The target is a bacterial protein of the DUF4286 family, or possibly one domain of it. Its binding site is a patch of helices and adjoining loops where charged side chains lie beside hydrophobic ones, and the binder is a helical miniprotein of 79 residues. Every structure and every effect on binding described here is a computer prediction, not a measurement.

Target sequence: MDKETRGLMLNMATVDPAHEDEFNRWYHDEHIPDVRERFPQITRVRRYRATDGQEPRYLVVYEYDVSDEDELNRLISADHPMRKELWRLYDEAVGSFAQRTRRAFWQVYP

Starting binder sequence: DRAFRQLLDEALAENPEPVGELSPEGRAEFVAELEAFYREYIRPLLDPNDPDAPPSPSGVHMFLMFAKTVVKKLRARQQ

This is the structural model for those sequences.
Amino acid sequence: MDKETRGLMLNMATVDPAHEDEFNRWYHDEHIPDVRERFPQITRVRRYRATDGQEPRYLVVYEYDVSDEDELNRLISADHPMRKELWRLYDEAVGSFAQRTRRAFWQVYP
Amino acid sequence: DRAFRQLLDEALAENPEPVGELSPEGRAEFVAELEAFYREYIRPLLDPNDPDAPPSPSGVHMFLMFAKTVVKKLRARQQ
């Protein structure tokens, strides 16, 4: 029986180039572990850099193992208390030199 | 609510000192915040046809992480 990930949450970031190494190190060493600890439904995290030199220059993809879109939407909601805590930590650590947008998607193919 | 009681008991067992240091009002708020979180994020995932089934391991983990976050917040507010 194979585990299927049907929901994604994408975070795209615009980062001050002067702080890019700091942003990446913090993201990998602190942020992703913090996110995964609070959202055990996340099955995989991958980060990507834009290849065209345009902002937002970074993308992180969080794959969620959840039953339906309602569950996904509850976990990614701005009102979720653990989401609020992670946003506070983000703003405290990198908010002065990074901005982000995020969007969730439900799998429609395969 | 049996599932909530079990989760609350586990959260208390994992955080005895921080919860014990809360005022009576802080402890009441701790319980209220955990119940609201349970109702919104845990209860919808429980099997309605088996009210005695325990929450999933992911649900338990998420609840306990929330409990740690809440007690830390409430203790900081008392200082």

The binder starts out meeting the target with two helices. From its third helix, Phe37, Tyr41, Pro44 and Leu45 cover the target's Glu71, Arg74, His80 and Pro81. From its fourth, Ser58, His61, Met62, Met65 and Phe66 reach the target's Glu37, Pro40, Leu75, Pro81 and Met82. Each variant is built on the best design so far, which we call the template, and compared with it. Substitutions always refer to the binder.

We begin with p.Met65Leu + p.Phe66Met, on the fourth helix. Met65 rests against the target's Glu37, and Phe66 against its Pro81 and Met82. The pair is predicted to underperform the template by a wide margin. No reliable bound arrangement emerges, so there are no new contacts to inspect. Losing a broad ring over proline and methionine could be costly, as could a shorter, branched side chain at 65, but we cannot separate the two.

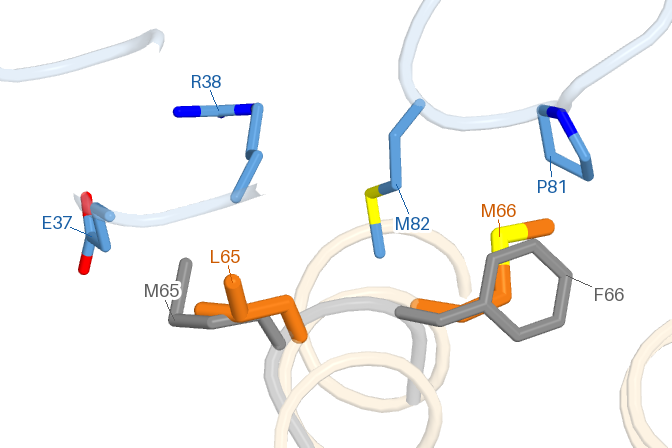
The p.Met65Leu + p.Phe66Met site with target Glu37, Arg38, Pro81 and Met82; in the close-ups, old side chains are gray, new ones orange and target residues blue. Dashes in these pictures mark polar contacts in a single prediction; the text counts only contacts that most of the models share.

The next variant, p.Met65Phe, changes only the methionine that lies against target Glu37. It is predicted to make a much better binder, and it becomes the template. Phe65 keeps Glu37 and also reaches the target's Arg38 and Met82, while the binder's Thr69 now touches Met82 too. A large, flat ring probably suits this spot because it can span the carbon-rich stems of the charged residues and the hydrophobic methionine.

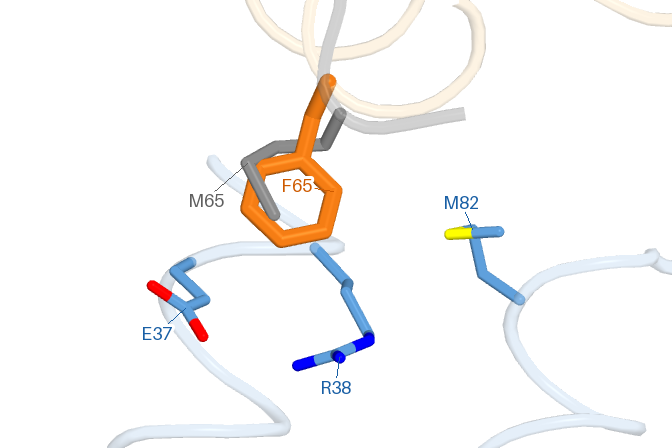
The p.Met65Phe substitution beside target Glu37, Arg38 and Met82.

On the third helix, p.Leu45Val shortens a side chain that leans on target Glu71. Following this change, the modelled complex is more stable, and the valine is carried forward. Val45 still leans on Glu71, so the contacts offer no clear explanation. A compact side chain may simply fit more comfortably here.

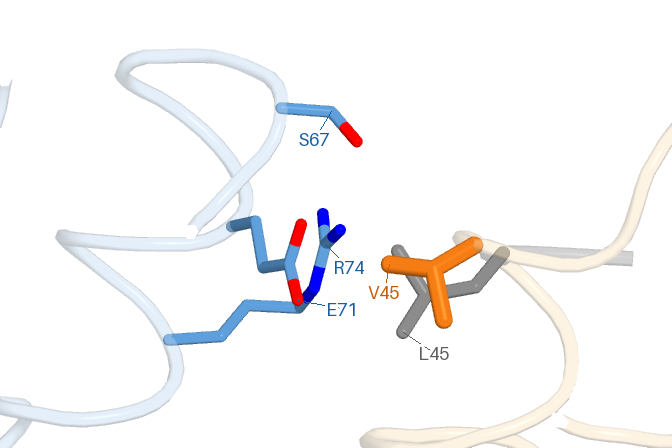
The p.Leu45Val substitution with target Ser67, Glu71 and Arg74.

Binder Gly59, in the fourth helix, has no lasting contact with the target. If we introduce p.Gly59Asn, predicted binding holds about steady, and the template stays. Asn59 does form a hydrogen bond to target Gln41, and the binder's Met62 picks up Met82. A new hydrogen bond often gains little, since both partners must give up bonds to water, and that may be the case here.

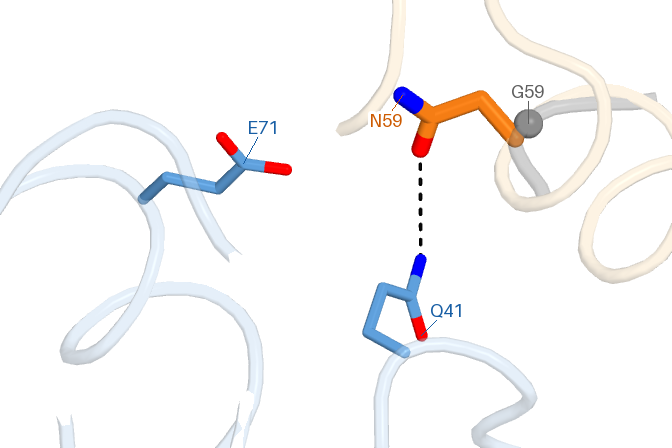
The p.Gly59Asn substitution with target Gln41 and Glu71.

Next comes p.Ala3Val + p.His61Arg. Ala3 sits in the first helix, off the interface, while His61 touches target Pro40 and hydrogen-bonds to the backbone of Glu37. This variant is expected to associate with the target more readily, and both substitutions join the template. Val3 stays off the interface. Arg61 keeps Pro40 but loses the backbone bond, and the binder's Ser58 gains one to the backbone of Pro40. A small resettling against that loop could explain the gain, although neither substitution is tested alone.

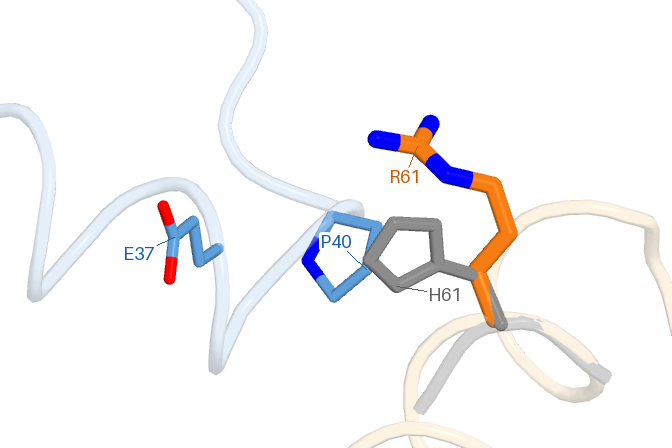
The p.His61Arg substitution with target Glu37 and Pro40.

With p.Tyr41Val we return to the third helix. In the current template, Tyr41 lies against the target's Arg74, His80 and Pro81 and hydrogen-bonds to the backbone of His80. In the prediction, the variant falls far short of the template, with no dependable pose on the target. Valine is probably too short to cover the same surface, and its side chain cannot form a hydrogen bond.

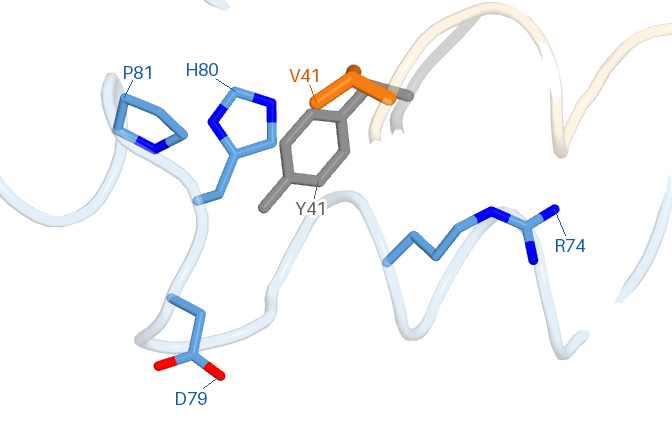
The p.Tyr41Val variant laid onto the template's pose, with target Arg74, Asp79, His80 and Pro81.

The variant p.Tyr41Asn + p.Pro44Tyr replaces the same tyrosine along with the nearby proline, which touches target Arg74. It is predicted to leave a much poorer binder, and again the binder cannot be placed with confidence. Asparagine can hydrogen-bond but lacks the reach and face of a ring, and a tyrosine at 44 evidently does not make up the difference. That substitution may also do harm of its own.

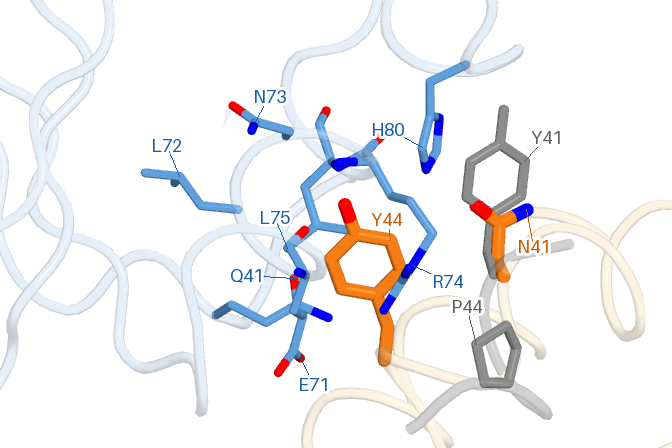
The p.Tyr41Asn + p.Pro44Tyr variant laid onto the template's pose, with target residues including Glu71, Arg74, Leu75 and His80.

Also on the third helix, p.Arg43Glu reverses the charge of a residue that makes no regular contact with the target. The computed complex is about equally stable, so the template keeps its arginine. Glu43 finds no partner on the target either, which probably explains why its charge matters so little.

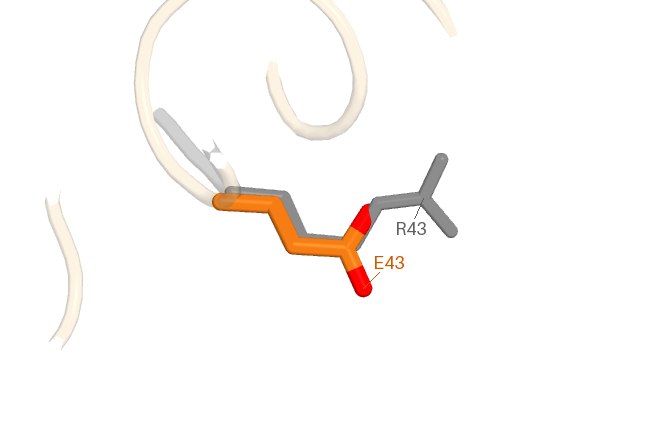
A close-up of p.Arg43Glu, with no target residue near enough to draw.

Binder Pro16 lies in the second helix, away from the target. With p.Pro16Glu, we see essentially the same predicted binding, and the substitution is not kept. Glu16 is also clear of the interface. Exchanging a proline can alter a backbone's flexibility, but any such effect does not seem to reach the binding face.

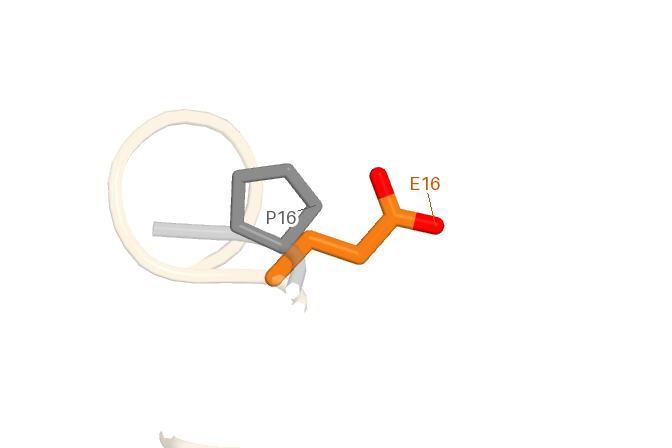
A close-up of p.Pro16Glu, with no target residue within drawing range.

In p.Tyr41Arg, a long, positively charged side chain replaces the ring that meets target Arg74, His80 and Pro81. The variant is expected to associate far less readily than the template, and it yields no trustworthy pose. Repulsion from Arg74 could contribute, but uncharged valine fares badly too. The simpler inference is that length cannot replace the tyrosine's shape and backbone hydrogen bond.

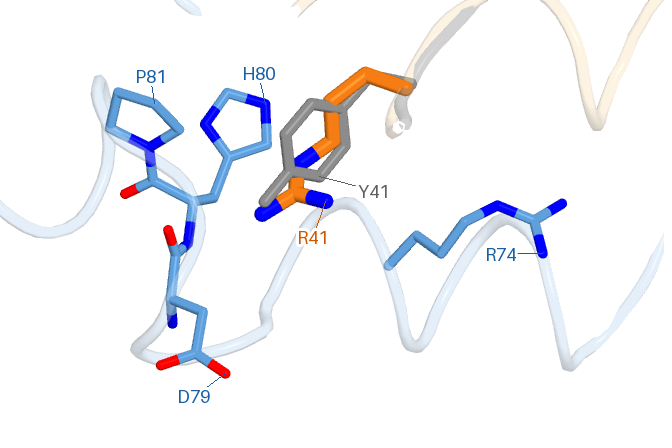
The p.Tyr41Arg variant laid onto the template's pose, with target Arg74, Asp79, His80 and Pro81.

Back on the fourth helix, p.Met62Ala + p.Phe65Gln changes two hydrophobic residues. Met62 touches the target's Pro40 and Leu75, and Phe65 its Glu37, Arg38 and Met82. The pair ranks far below the template in predicted binding. Ala62 keeps Pro40 but no longer reaches Leu75, and Gln65 keeps Glu37 and Arg38 but loses Met82. Binder Ser58 also loses its hydrogen bond to Pro40. Each substitution gives up a hydrophobic partner, so both may share in the decline.

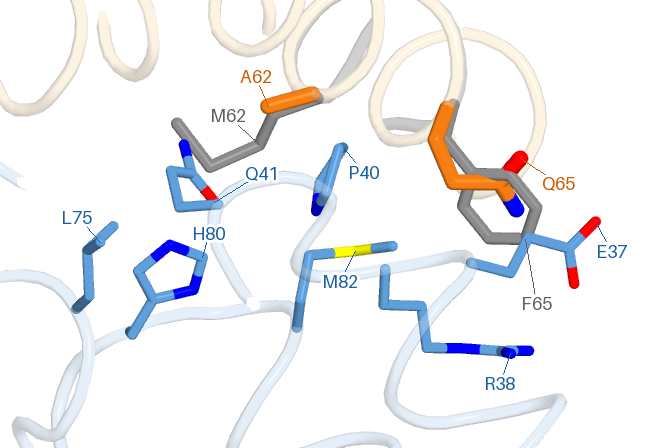
The p.Met62Ala + p.Phe65Gln site with target residues including Glu37, Arg38, Pro40, Leu75 and Met82.

The variant p.Leu46Ala + p.Phe65Lys trims a loop residue with no steady target contact and puts a positive charge in place of the ring beside target Glu37, Arg38 and Met82. The prediction is a much poorer binder. Ala46 stays off the target, while Lys65 keeps the ring's partners and even forms a salt bridge with Glu37. However, its charge sits close to the like charge of Arg38, and the binder loses both the Ser58 hydrogen bond and the contact between Thr69 and Met82. Repulsion and thinner packing may outweigh the salt bridge, though the alanine could also affect the binder's own fold.

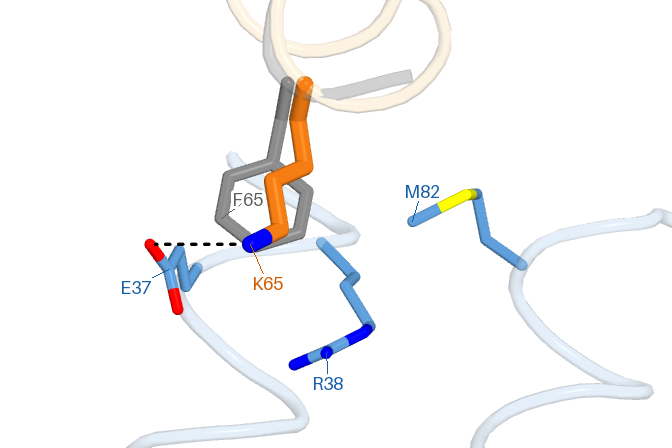
The p.Phe65Lys substitution with target Glu37, Arg38 and Met82.

In the first helix, p.Gln6Arg adds a charge at a position that does not engage the target. The modelled complex is about as stable as before, and the template is unchanged. Arg6 makes no lasting contact, so it probably has little chance to influence the interface.

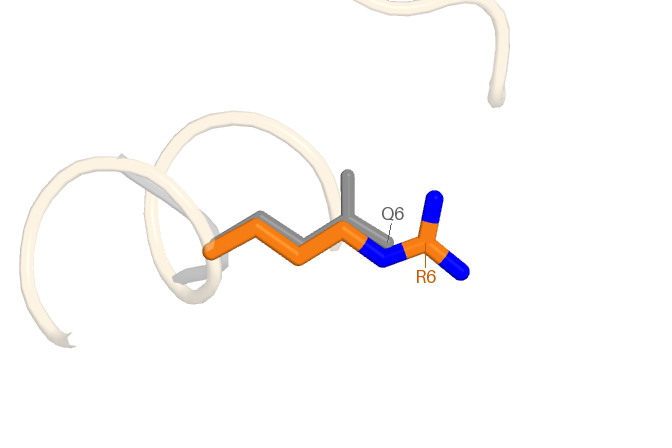
A close-up of p.Gln6Arg, with no target residue close enough to show.

Now p.Met62Glu swaps the methionine against target Pro40 and Leu75 for an acidic side chain of similar length. If we introduce it, predicted binding becomes much looser. Glu62 keeps Pro40 and forms hydrogen bonds to the target's Gln41 and His80, but it loses Leu75, and binder Ser58 slips off Gln41. Alanine at this position also misses Leu75, which suggests that hydrophobic reach is worth more here than extra polar bonds. Shielding a charge from water may add to the cost.

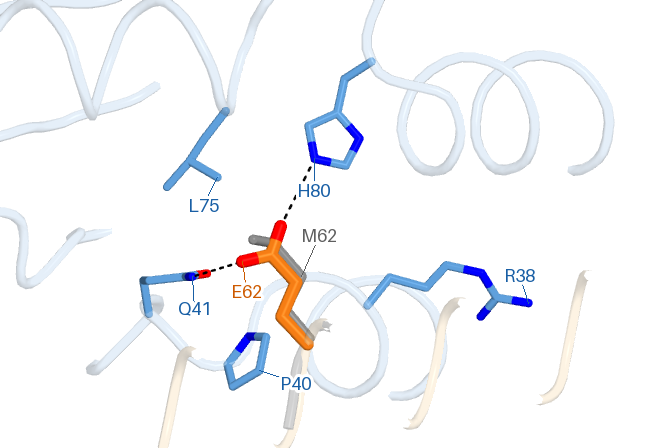
The p.Met62Glu substitution with target Arg38, Pro40, Gln41, Leu75 and His80.

The variant p.Phe65Pro + p.Phe66Asp replaces the neighboring rings that together cover the target's Glu37, Arg38, Pro81 and Met82. It is predicted to associate far less readily, and no convincing complex forms in the model. Proline tends to disrupt the middle of a helix, and aspartate is a poor partner for a hydrophobic surface. Either could be enough to account for the result.

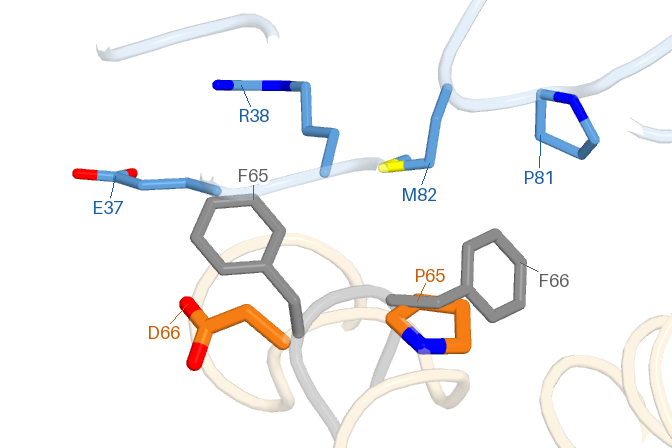
The p.Phe65Pro + p.Phe66Asp variant laid onto the template's pose, with target Glu37, Arg38, Pro81 and Met82.

With p.Tyr41Ile + p.Val45Leu, a branched hydrophobic residue replaces the tyrosine against target Arg74, His80 and Pro81, and the original leucine returns beside Glu71. This pair is predicted to perform far worse than the template. Ile41 holds on to His80 and Pro81 but loses Arg74 and the backbone hydrogen bond, while Leu45 still touches Glu71. The binder's Ser58 hydrogen bond and Thr69 contact disappear too. Leucine was already the less favored choice at 45, so it may contribute, but the result fits the other replacements of Tyr41: hydrophobicity alone seems insufficient there.

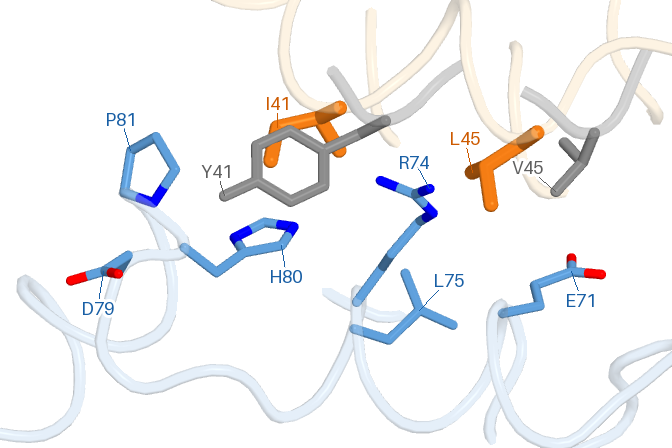
The p.Tyr41Ile + p.Val45Leu site with target Glu71, Arg74, Leu75, Asp79, His80 and Pro81.

The best design overall is therefore p.Ala3Val + p.Leu45Val + p.His61Arg + p.Met65Phe. Its interface is modelled with confidence, and it is predicted to bind far better than the starting design.

Final binder sequence: DRVFRQLLDEALAENPEPVGELSPEGRAEFVAELEAFYREYIRPVLDPNDPDAPPSPSGVRMFLFFAKTVVKKLRARQQ

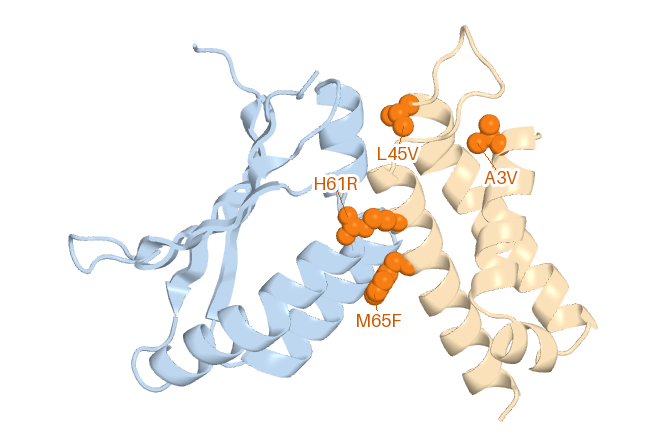
The whole final complex, with the target in pale blue, the binder in pale orange and the side chains that differ from the start as orange spheres.

For this target, the predictions favor aromatic and hydrophobic coverage from the binder's third and fourth helices. Position 41 does best as tyrosine, lying against the target's Arg74, His80 and Pro81 and bonding to the His80 backbone. Position 65 favors phenylalanine across Glu37, Arg38 and Met82, and position 62 a long hydrophobic side chain, such as methionine, that reaches Leu75. Phe66 over Pro81 and Met82 looks worth keeping, although it is only ever changed together with position 65. Around these, the predictions prefer valine to leucine at 45 and support Arg61 in company with Val3. Binder Phe37, Pro44, Ser58 and Thr69 complete the interface, but their individual worth is untested.

The predictions argue against trading the central rings or Met62 for small, polar or charged residues, even when the exchange brings a salt bridge or new hydrogen bonds. Adding or reversing charge away from the interface, at positions 6, 16 and 43, makes little computed difference.